A methionine near the end of a helix, with a proline in the loop just beyond it, marked this site on UDP-N-acetylglucosamine kinase from Eubacteriales. A second helix, bearing both polar and nonpolar side chains, lay alongside. The binder was a nanobody, numbered here sequentially along its chain, as is the target. All structures, and all verdicts on whether a mutation helped, hurt or made no difference, were computed rather than measured.

Target sequence: MTKRLITIVGANGVGKTTTSNSLLQMLPNSAYVDADWCRAINPFQFTEATKKTVTDNIFCLFKNYLSCDDIETVIFPYGFHGERKPIYDEVIRRLRDEGIVFAEHIVILKCEYEENKKRSIKDNRDNERIERGMKNTFNFYDELEYPTIDTTFMSPGQVSQKIIELFFR

Starting nanobody: EVQLVESGGGLVQAGGSLRLSCAASGFTVSDSYMYWYRQAPGKQRVVVASILSSGIILYSNSVKGRFTISRDNAKNTVYLQMNSLKPEDTAVYYCARPDLSEGSDIWHWGQGTQVTVSS

This is the structural model for those sequences.
């Protein structure tokens, strides 16, 4: 059977982490890789050394899980904006170079701009900086051609249900 | 009121079979995601099998090929046919349903039925 890597992407605040936790609970034979734990470094900066380290951490976790006979699906909440996409691309390249066979599934989570803004403002008092960052990130994901789920009026469980139906037909 | 009532557990020799039933009330089984979980002594509760409202069926690798989940919509009941049973299948088996409405991820659980597989 072909194993699956499900990469869940989108702007901050769209529900990537909560959806991933719900999906982990709902999918038998699944594992969850937390990118935040792979880069929990003080101080955190994307230098050449830390980029290599974060790439190595994610790669090792993906390889370990995708090589485990009892694990069929790896769940990865991540972002493709900024410095993040090249790290992900390198991890995928290294997995393929080592002959690890898996289906790569990418889904974008998005929510209405006004709802995403409301969530972000509630957590941060710099509204102008938040709006500029959100607008740029929102536009970035709108240009990608992956399957997209609008989370505005959906619970994490409902979003997880949609992801299962997308990739497990 | 949502209720899930499991039955069909018991003591069986290794290699034997059992069929578990989960009678549901307060909701329609065919409109729901229905799960079987199990909890072995001293261990956490883990998913065994699921049947989604769409008809998609998922199994844990530990039971794939040996267990079969099914539903009878006229009886509003979910079944777990357990064949080629092993001692490691000894657990309390729970029927479960996620209530995914209105942004709540509340799960409803039955009381469980004991399955004991002797070597």
């Amino acid at each position: 059977m072909t194993k699956r890597l499900i990469t869940i992407v989108g702007a901050n605040g769209v529900g990537k982490t909560t959806t991933s936790n719900s999906l982990l609970q709902m999918l038998p034979n699944s594992a969850y890789v937390d990118a935040d734990w792979c880069r929990a470094i003080n101080p955190f900066q994307f230098t050449e050394a830390t980029k290599k380290t974060v790439t190595d951490n994610i790669f090792c976790l993906f390889k370990n899980y995708l090589s485990c006979d009892d694990i069929e699906t790896v769940i990865f909440p991540y972002g493709f904006h900024g410095e993040r996409k090249p790290i992900y691309d390198e991890v995928i390249r290294r997995l393929r170079d080592e002959g690890i066979v898996f289906a790569e599934h990418i889904v974008i989570l998005k929510c209405e701009y006004e709802e995403n803004k409301k969530r972000s403002i509630k957590d941060n008092r710099d509204n102008e900086r938040i709006e500029r960052g959100m607008k740029n990130t929102f536009n970035f994901y709108d240009e990608l051609e992956y399957p997209t789920i609008d989370t505005t009026f959906m619970s994490p469980g409902q979003v997880s249900q949609k992801i299962i139906e997308l990739f497990f037909r | 009121e949502v209720q899930l009532v499991e039955s069909g557990g018991g003591l069986v020799q290794a290699g034997g079979s059992l069929r578990l039933s989960c009678a549901a009330s307060g909701f329609t089984v065919s409109d729901s995601y229905m799960y079987w979980y199990r909890q072995a002594p001293g261990k956490q509760r883990v998913v065994v099998a699921s049947i989604l409202s769409s008809g998609i069926i998922l199994y844990s690798n530990s039971v794939k090929g040996r267990f079969t989940i099914s539903r009878d919509n006229a009886k509003n009941t979910v079944y777990l046919q357990m064949n080629s049973l092993k001692p490691e299948d000894t657990a309390v088996y729970y029927c479960a349903r996620p209530d995914l409405s209105e942004g709540s991820d509340i799960w409803h659980w039955g009381q469980g039925t004991q399955v004991t597989v002797s070597s």

In the starting model, the nanobody's Tyr35 and Leu100 lay against target Met26, while its Val47 and Leu58 met target Pro28. Each variant was compared with the parent sequence, meaning the best design up to that point.

The first variant combined p.Leu52Trp and p.Leu58Trp in CDR2 with p.Asp105Asn in CDR3. Leu52 had touched target Ile164, Leu58 had covered target Pro28 and Phe168, and Asp105 had hydrogen-bonded to the backbone of target Gly157. Predicted affinity fell, and the parent sequence was kept. The variant could not be placed reliably on the target. Two indole rings may have crowded the CDR2 face, although no mutation was tested alone.

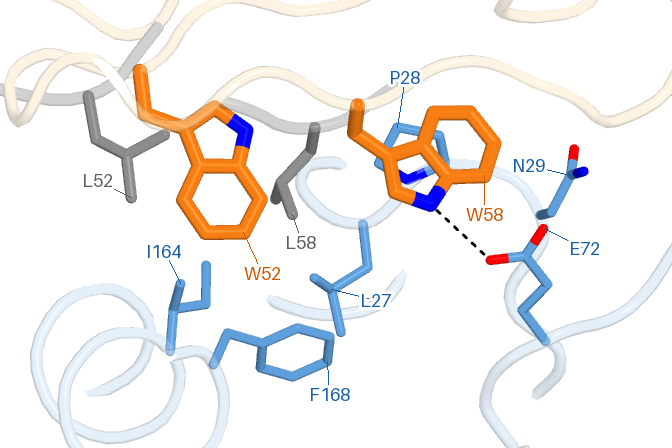
The mutations p.Leu58Trp and p.Leu52Trp near target Pro28, Ile164 and Phe168, with old side chains gray, new ones orange and target residues blue. Throughout, dashed lines are the polar contacts of just the one model drawn; only those that persist from model to model count as bonds in the text.

The mutation p.Leu58Ala shortened the leucine that lay on target Pro28 and Phe168. This variant was predicted to bind far more tightly and became the parent sequence. Ala58 still touched Pro28, now joined by binder Ser50, while binder Tyr33 reached target Ile164 and binder Asn61 exchanged a backbone hydrogen bond to target Asn29 for a bond to target Asp70. Binder Leu52 and Ile56 lost their packing against target Ile164 and Glu165, respectively. The smaller side chain probably let the whole face settle into a better fit.

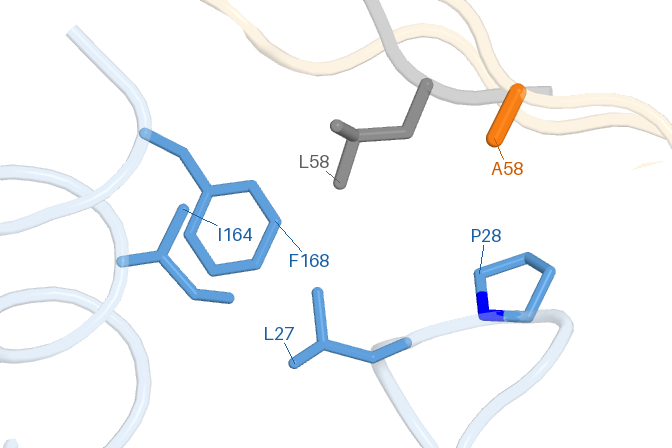
The mutation p.Leu58Ala beside target Pro28 and Phe168.

In CDR3, p.Asp105Ser replaced an aspartate that by now hydrogen-bonded to target Ser155 and the Gly157 backbone and rested on target Pro156. The modelled interface improved, and the mutation was carried forward. Ser105 made no lasting target contact, while binder Leu100 gained packing against target Met26. The loop may have shifted favorably, but the contacts did not fully explain the gain.

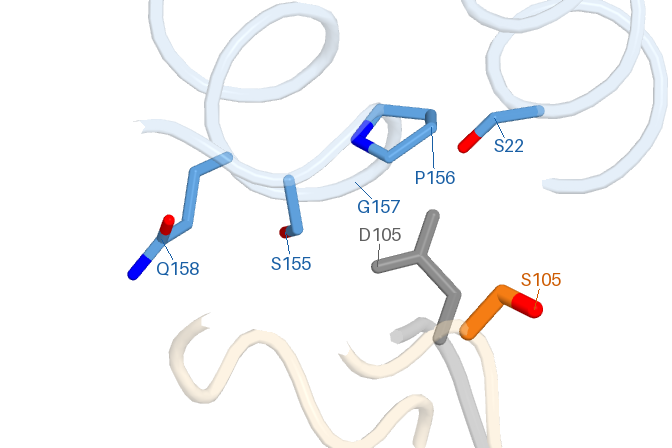
The mutation p.Asp105Ser near target Ser155, Pro156 and Gly157.

Binder Ile56 had come to lie against target Phe168 and Arg169, and p.Ile56Asp put a carboxylate there. The mutation was predicted to weaken binding and was dropped. Asp56 only grazed Phe168 and formed no salt bridge with the arginine, suggesting that nonpolar contact was worth more here than a complementary charge.

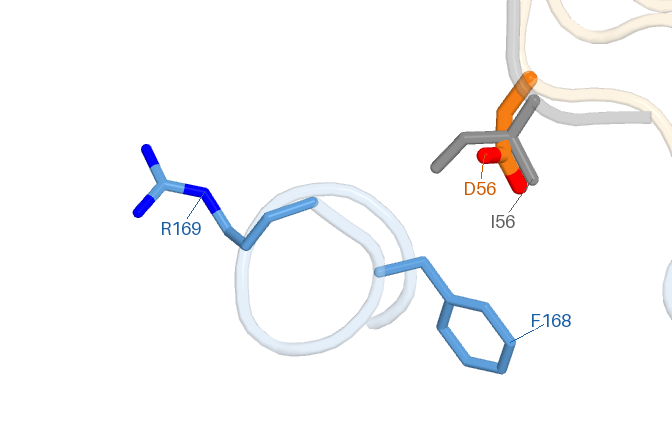
The mutation p.Ile56Asp beside target Phe168 and Arg169.

With p.Gly103Leu, a side chain was added to a CDR3 residue that had only brushed target Ser155. Predicted affinity fell sharply, so the glycine stayed. Leu103 packed against Ser155, and binder Trp107 gained a hydrogen bond to target Gln25. These added contacts did not account for the loss, which may have reflected the cost of fitting a bulky residue into the loop.

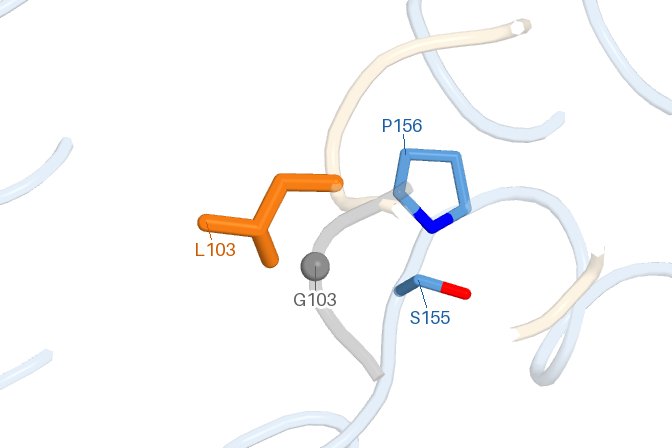
The mutation p.Gly103Leu beside target Ser155 and Pro156.

Nearby, p.Ser101Phe enlarged a residue in faint contact with target Ser155 and Gln158. It was predicted to destabilize the complex severely and was not retained. No dependable binding geometry emerged, perhaps because a phenyl ring found too little room beside the target helix.

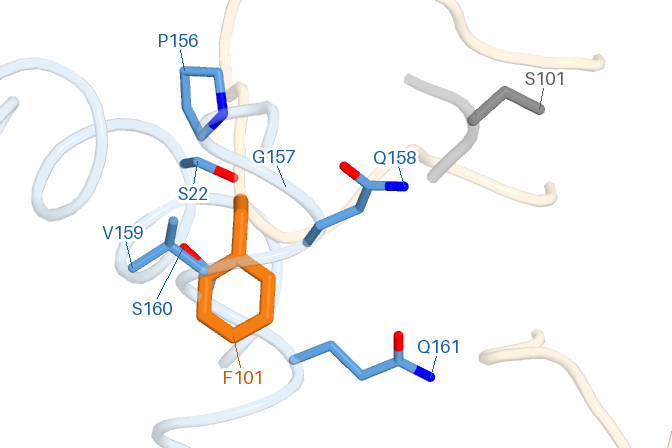
The mutation p.Ser101Phe, overlaid on the parent's pose, near target Gly157, Gln158 and Gln161.

Another variant joined p.Ser50Met, p.Leu100Tyr and p.Glu102Gln. Ser50 had touched target Pro28, Leu100 had nestled against target Met26, Gly157 and Gln161, and Glu102 had skimmed target Phe153, Ser155 and Gln158. The combination was predicted to bind far more weakly, and the parent sequence stood. Its position on the target was uncertain. Extra bulk at either packed position could have been responsible, as could the lost charge.

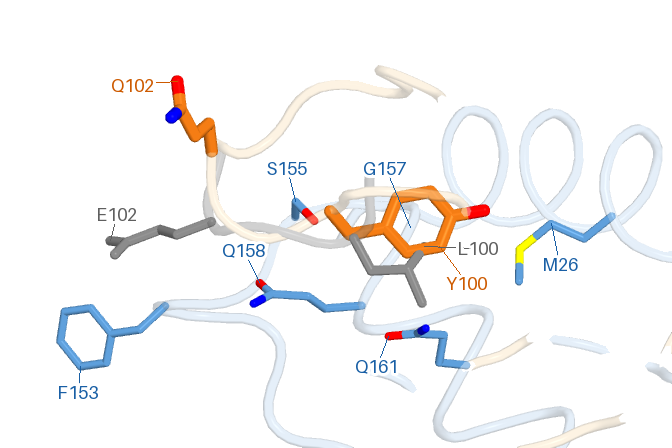
The mutations p.Leu100Tyr and p.Glu102Gln near target Met26, Ser155, Gln158 and Gln161.

The mutation p.Ser104Ile placed a branched, nonpolar group where serine had lightly touched target Ser155. The modelled interface deteriorated greatly, and serine was kept. The new contacts could not be assigned with confidence, but this stretch of CDR3 may have needed a small or polar residue to hold its shape.

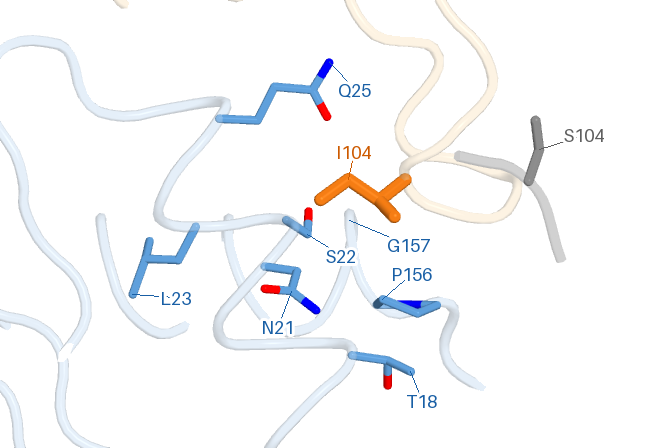
The mutation p.Ser104Ile, overlaid on the parent's pose, near target Ser22, Gln25 and Pro156.

Binder Glu102, at the fringe of target Phe153, Ser155 and Gln158, was changed alone in p.Glu102Pro. Predicted affinity dropped steeply, and the variant was set aside. It had no well-defined bound arrangement. Proline both removes the charge and restricts the backbone, and either effect could have disturbed the loop.

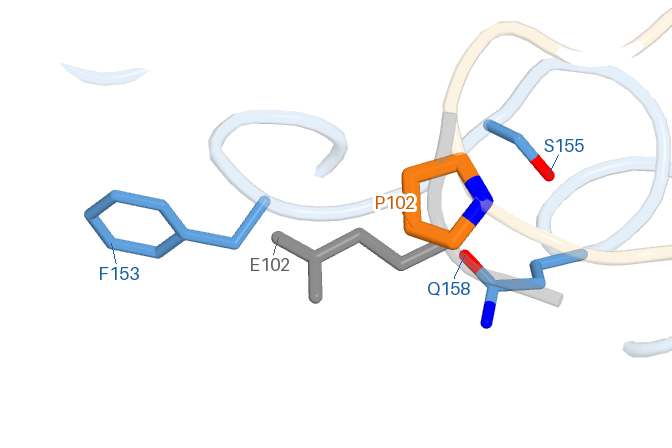
The mutation p.Glu102Pro near target Phe153, Ser155 and Gln158.

The same lightly engaged glutamate was replaced in p.Glu102Leu. This was predicted to weaken binding greatly, leaving the parent sequence unchanged. Again no trustworthy complex was obtained. Since leucine lacks proline's backbone constraint, the loss of a charged, well-solvated side chain was the simpler explanation for both results.

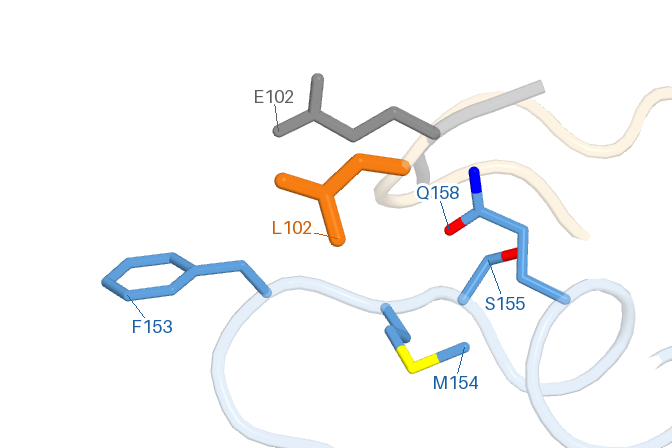
The mutation p.Glu102Leu near target Phe153, Met154, Ser155 and Gln158.

In CDR2, p.Ser54Thr added a methyl group to a residue with no persistent target contact. The variant was predicted to bind more weakly and was discarded. Thr54 did not engage the target either, so the contacts offered no explanation.

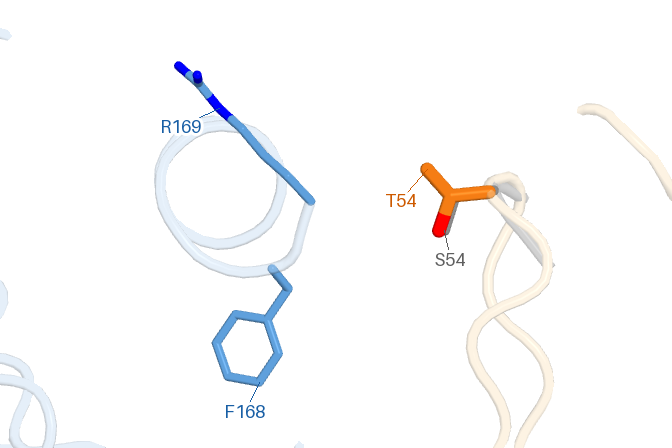
The mutation p.Ser54Thr with target Phe168 and Arg169.

The next variant carried p.Leu52Phe, p.Leu100Phe and p.Ser105Asp. Leu52 had been only marginally in touch with target Ile164, Leu100 had lain on target Met26, Gly157 and Gln161, and Ser105 had lacked a steady partner. Predicted affinity rose, and all three mutations entered the parent sequence. Phe52 packed against target Leu27 and Ile164. Phe100 kept the leucine's contacts and added a hydrogen bond from its backbone to target Gln158, while Asp105 again bonded to target Ser155 and the Gly157 backbone. The flat rings plausibly covered the nonpolar surface more fully, but no single mutation could be credited, and serine had earlier been preferred at position 105.

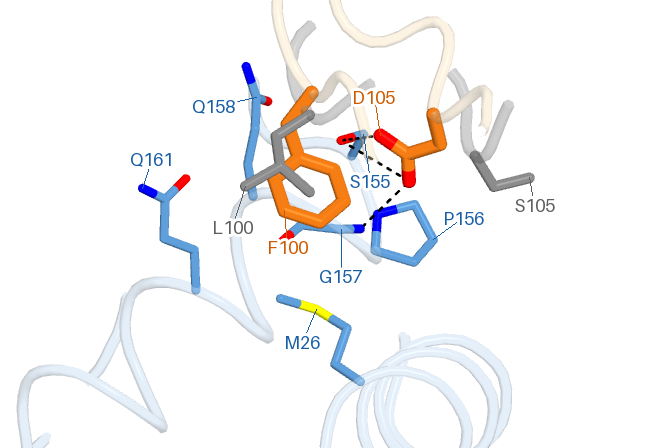
The mutations p.Leu100Phe and p.Ser105Asp near target Met26, Ser155, Gly157, Gln158 and Gln161.

In CDR1, p.Tyr33Lys replaced a ring that spanned target Met26, Gln161 and Ile164. It was predicted to destabilize the complex greatly, and tyrosine remained. The variant found no convincing placement. A flexible, charged chain was probably a poor substitute for an aromatic surface bridging the two helices.

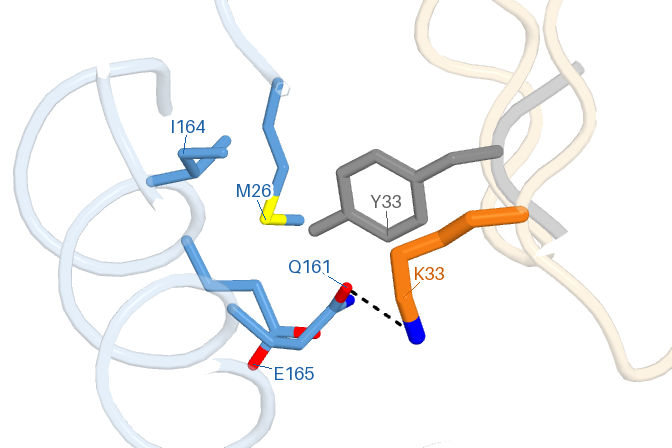
The mutation p.Tyr33Lys near target Met26, Gln161 and Ile164.

Binder Trp107, which rested on target Gln25, was made smaller by p.Trp107Leu. Predicted affinity fell a long way, and the mutation was not adopted. Although no reliable contacts could be read, the result suggested that nonpolar character alone was insufficient here.

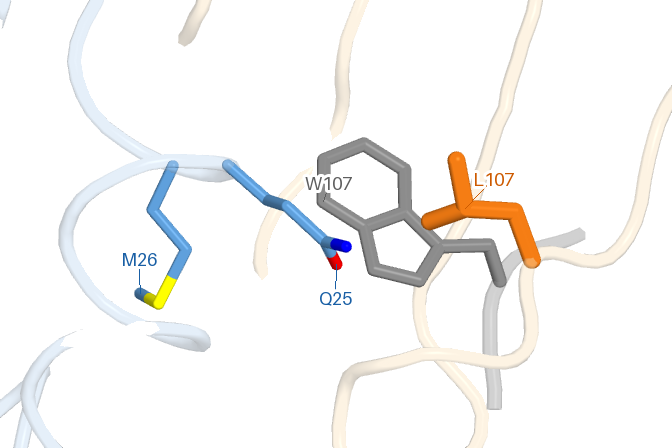
The mutation p.Trp107Leu beside target Gln25 and Met26.

The mutation p.Trp107Thr exchanged the same ring over target Gln25 for a short side chain with a hydroxyl. The modelled interface deteriorated severely, so tryptophan was retained. The bound geometry was again unresolved. Both replacements lacked the broad indole face, which may have served to cover the glutamine or to support CDR3.

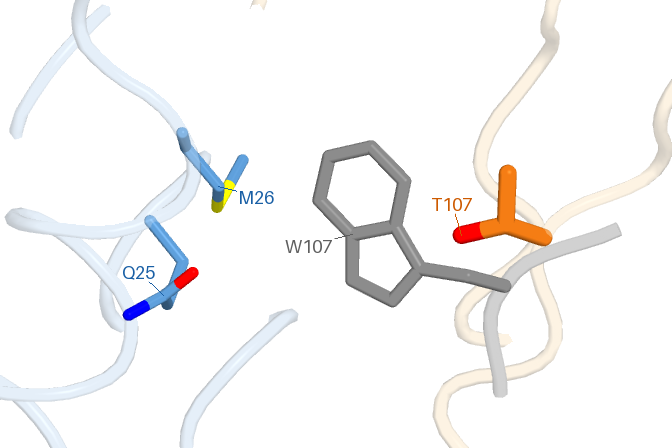
The mutation p.Trp107Thr beside target Gln25 and Met26.

A further variant combined p.Tyr33Pro, p.Phe100Leu and p.Ser104Thr. Tyr33 and Phe100 had shared target Met26 and Gln161 among their contacts, whereas Ser104 had no regular partner. The variant was predicted to bind far more weakly and was abandoned. It could not be positioned with confidence. Proline at 33 was a reasonable suspect, since earlier parents had accommodated Leu100, but the effects were not separated.

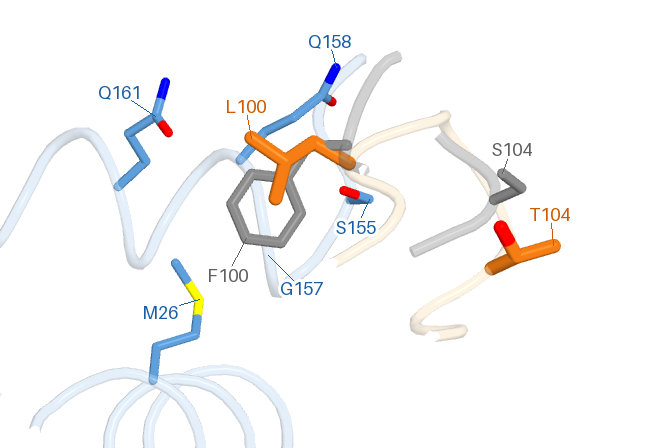
The mutations p.Phe100Leu and p.Ser104Thr near target Met26, Ser155, Gly157 and Gln161.

With p.Gly103Ser, a small polar residue replaced the glycine that now grazed target Ser155 and Gln158. Predicted affinity was essentially unchanged, and the parent sequence was kept. Ser103 formed a hydrogen bond to Gln158, which perhaps only repaid the cost of displacing water. The position appeared to tolerate a small side chain much better than leucine.

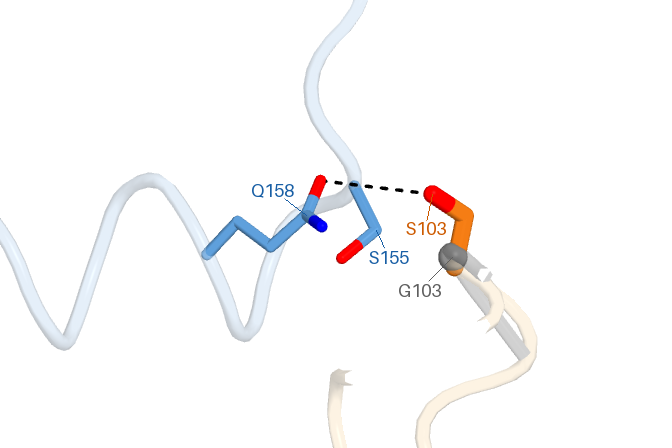
The mutation p.Gly103Ser beside target Ser155 and Gln158.

The best design overall differed from the start by p.Leu52Phe, p.Leu58Ala and p.Leu100Phe, position 105 having returned to aspartate. It was predicted to bind far more tightly than the starting nanobody, through a confidently modelled interface.

Final nanobody: EVQLVESGGGLVQAGGSLRLSCAASGFTVSDSYMYWYRQAPGKQRVVVASIFSSGIIAYSNSVKGRFTISRDNAKNTVYLQMNSLKPEDTAVYYCARPDFSEGSDIWHWGQGTQVTVSS

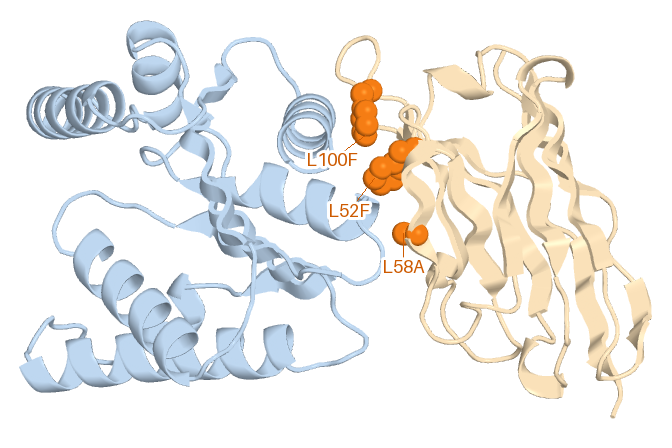
The final complex, with the target pale blue, the binder pale orange and side chains that differ from the start as orange spheres.

Taken together, the predictions favored a binder that surrounded target Met26 with the aromatic rings of Tyr33, Tyr35 and Phe100 and laid Trp107 on target Gln25. Over target Pro28 they preferred a small residue, Ala58, alongside Val47. They also favored nonpolar CDR2 side chains, with Ile56 on target Phe168 and Phe52 on target Leu27 and Ile164, although the two new phenylalanines were supported only as part of a combination. Binder Tyr59, Asn61 and Asp105 supplied hydrogen bonds around this core, but the aspartate was not shown to be necessary. The predictions argued against removing the rings at binder positions 33 and 107, placing bulk at 58, or introducing aspartate at 56 or threonine at 54. In CDR3, they favored keeping Glu102 and avoiding large nonpolar residues at 101, 103 and 104, however lightly those positions touched the target.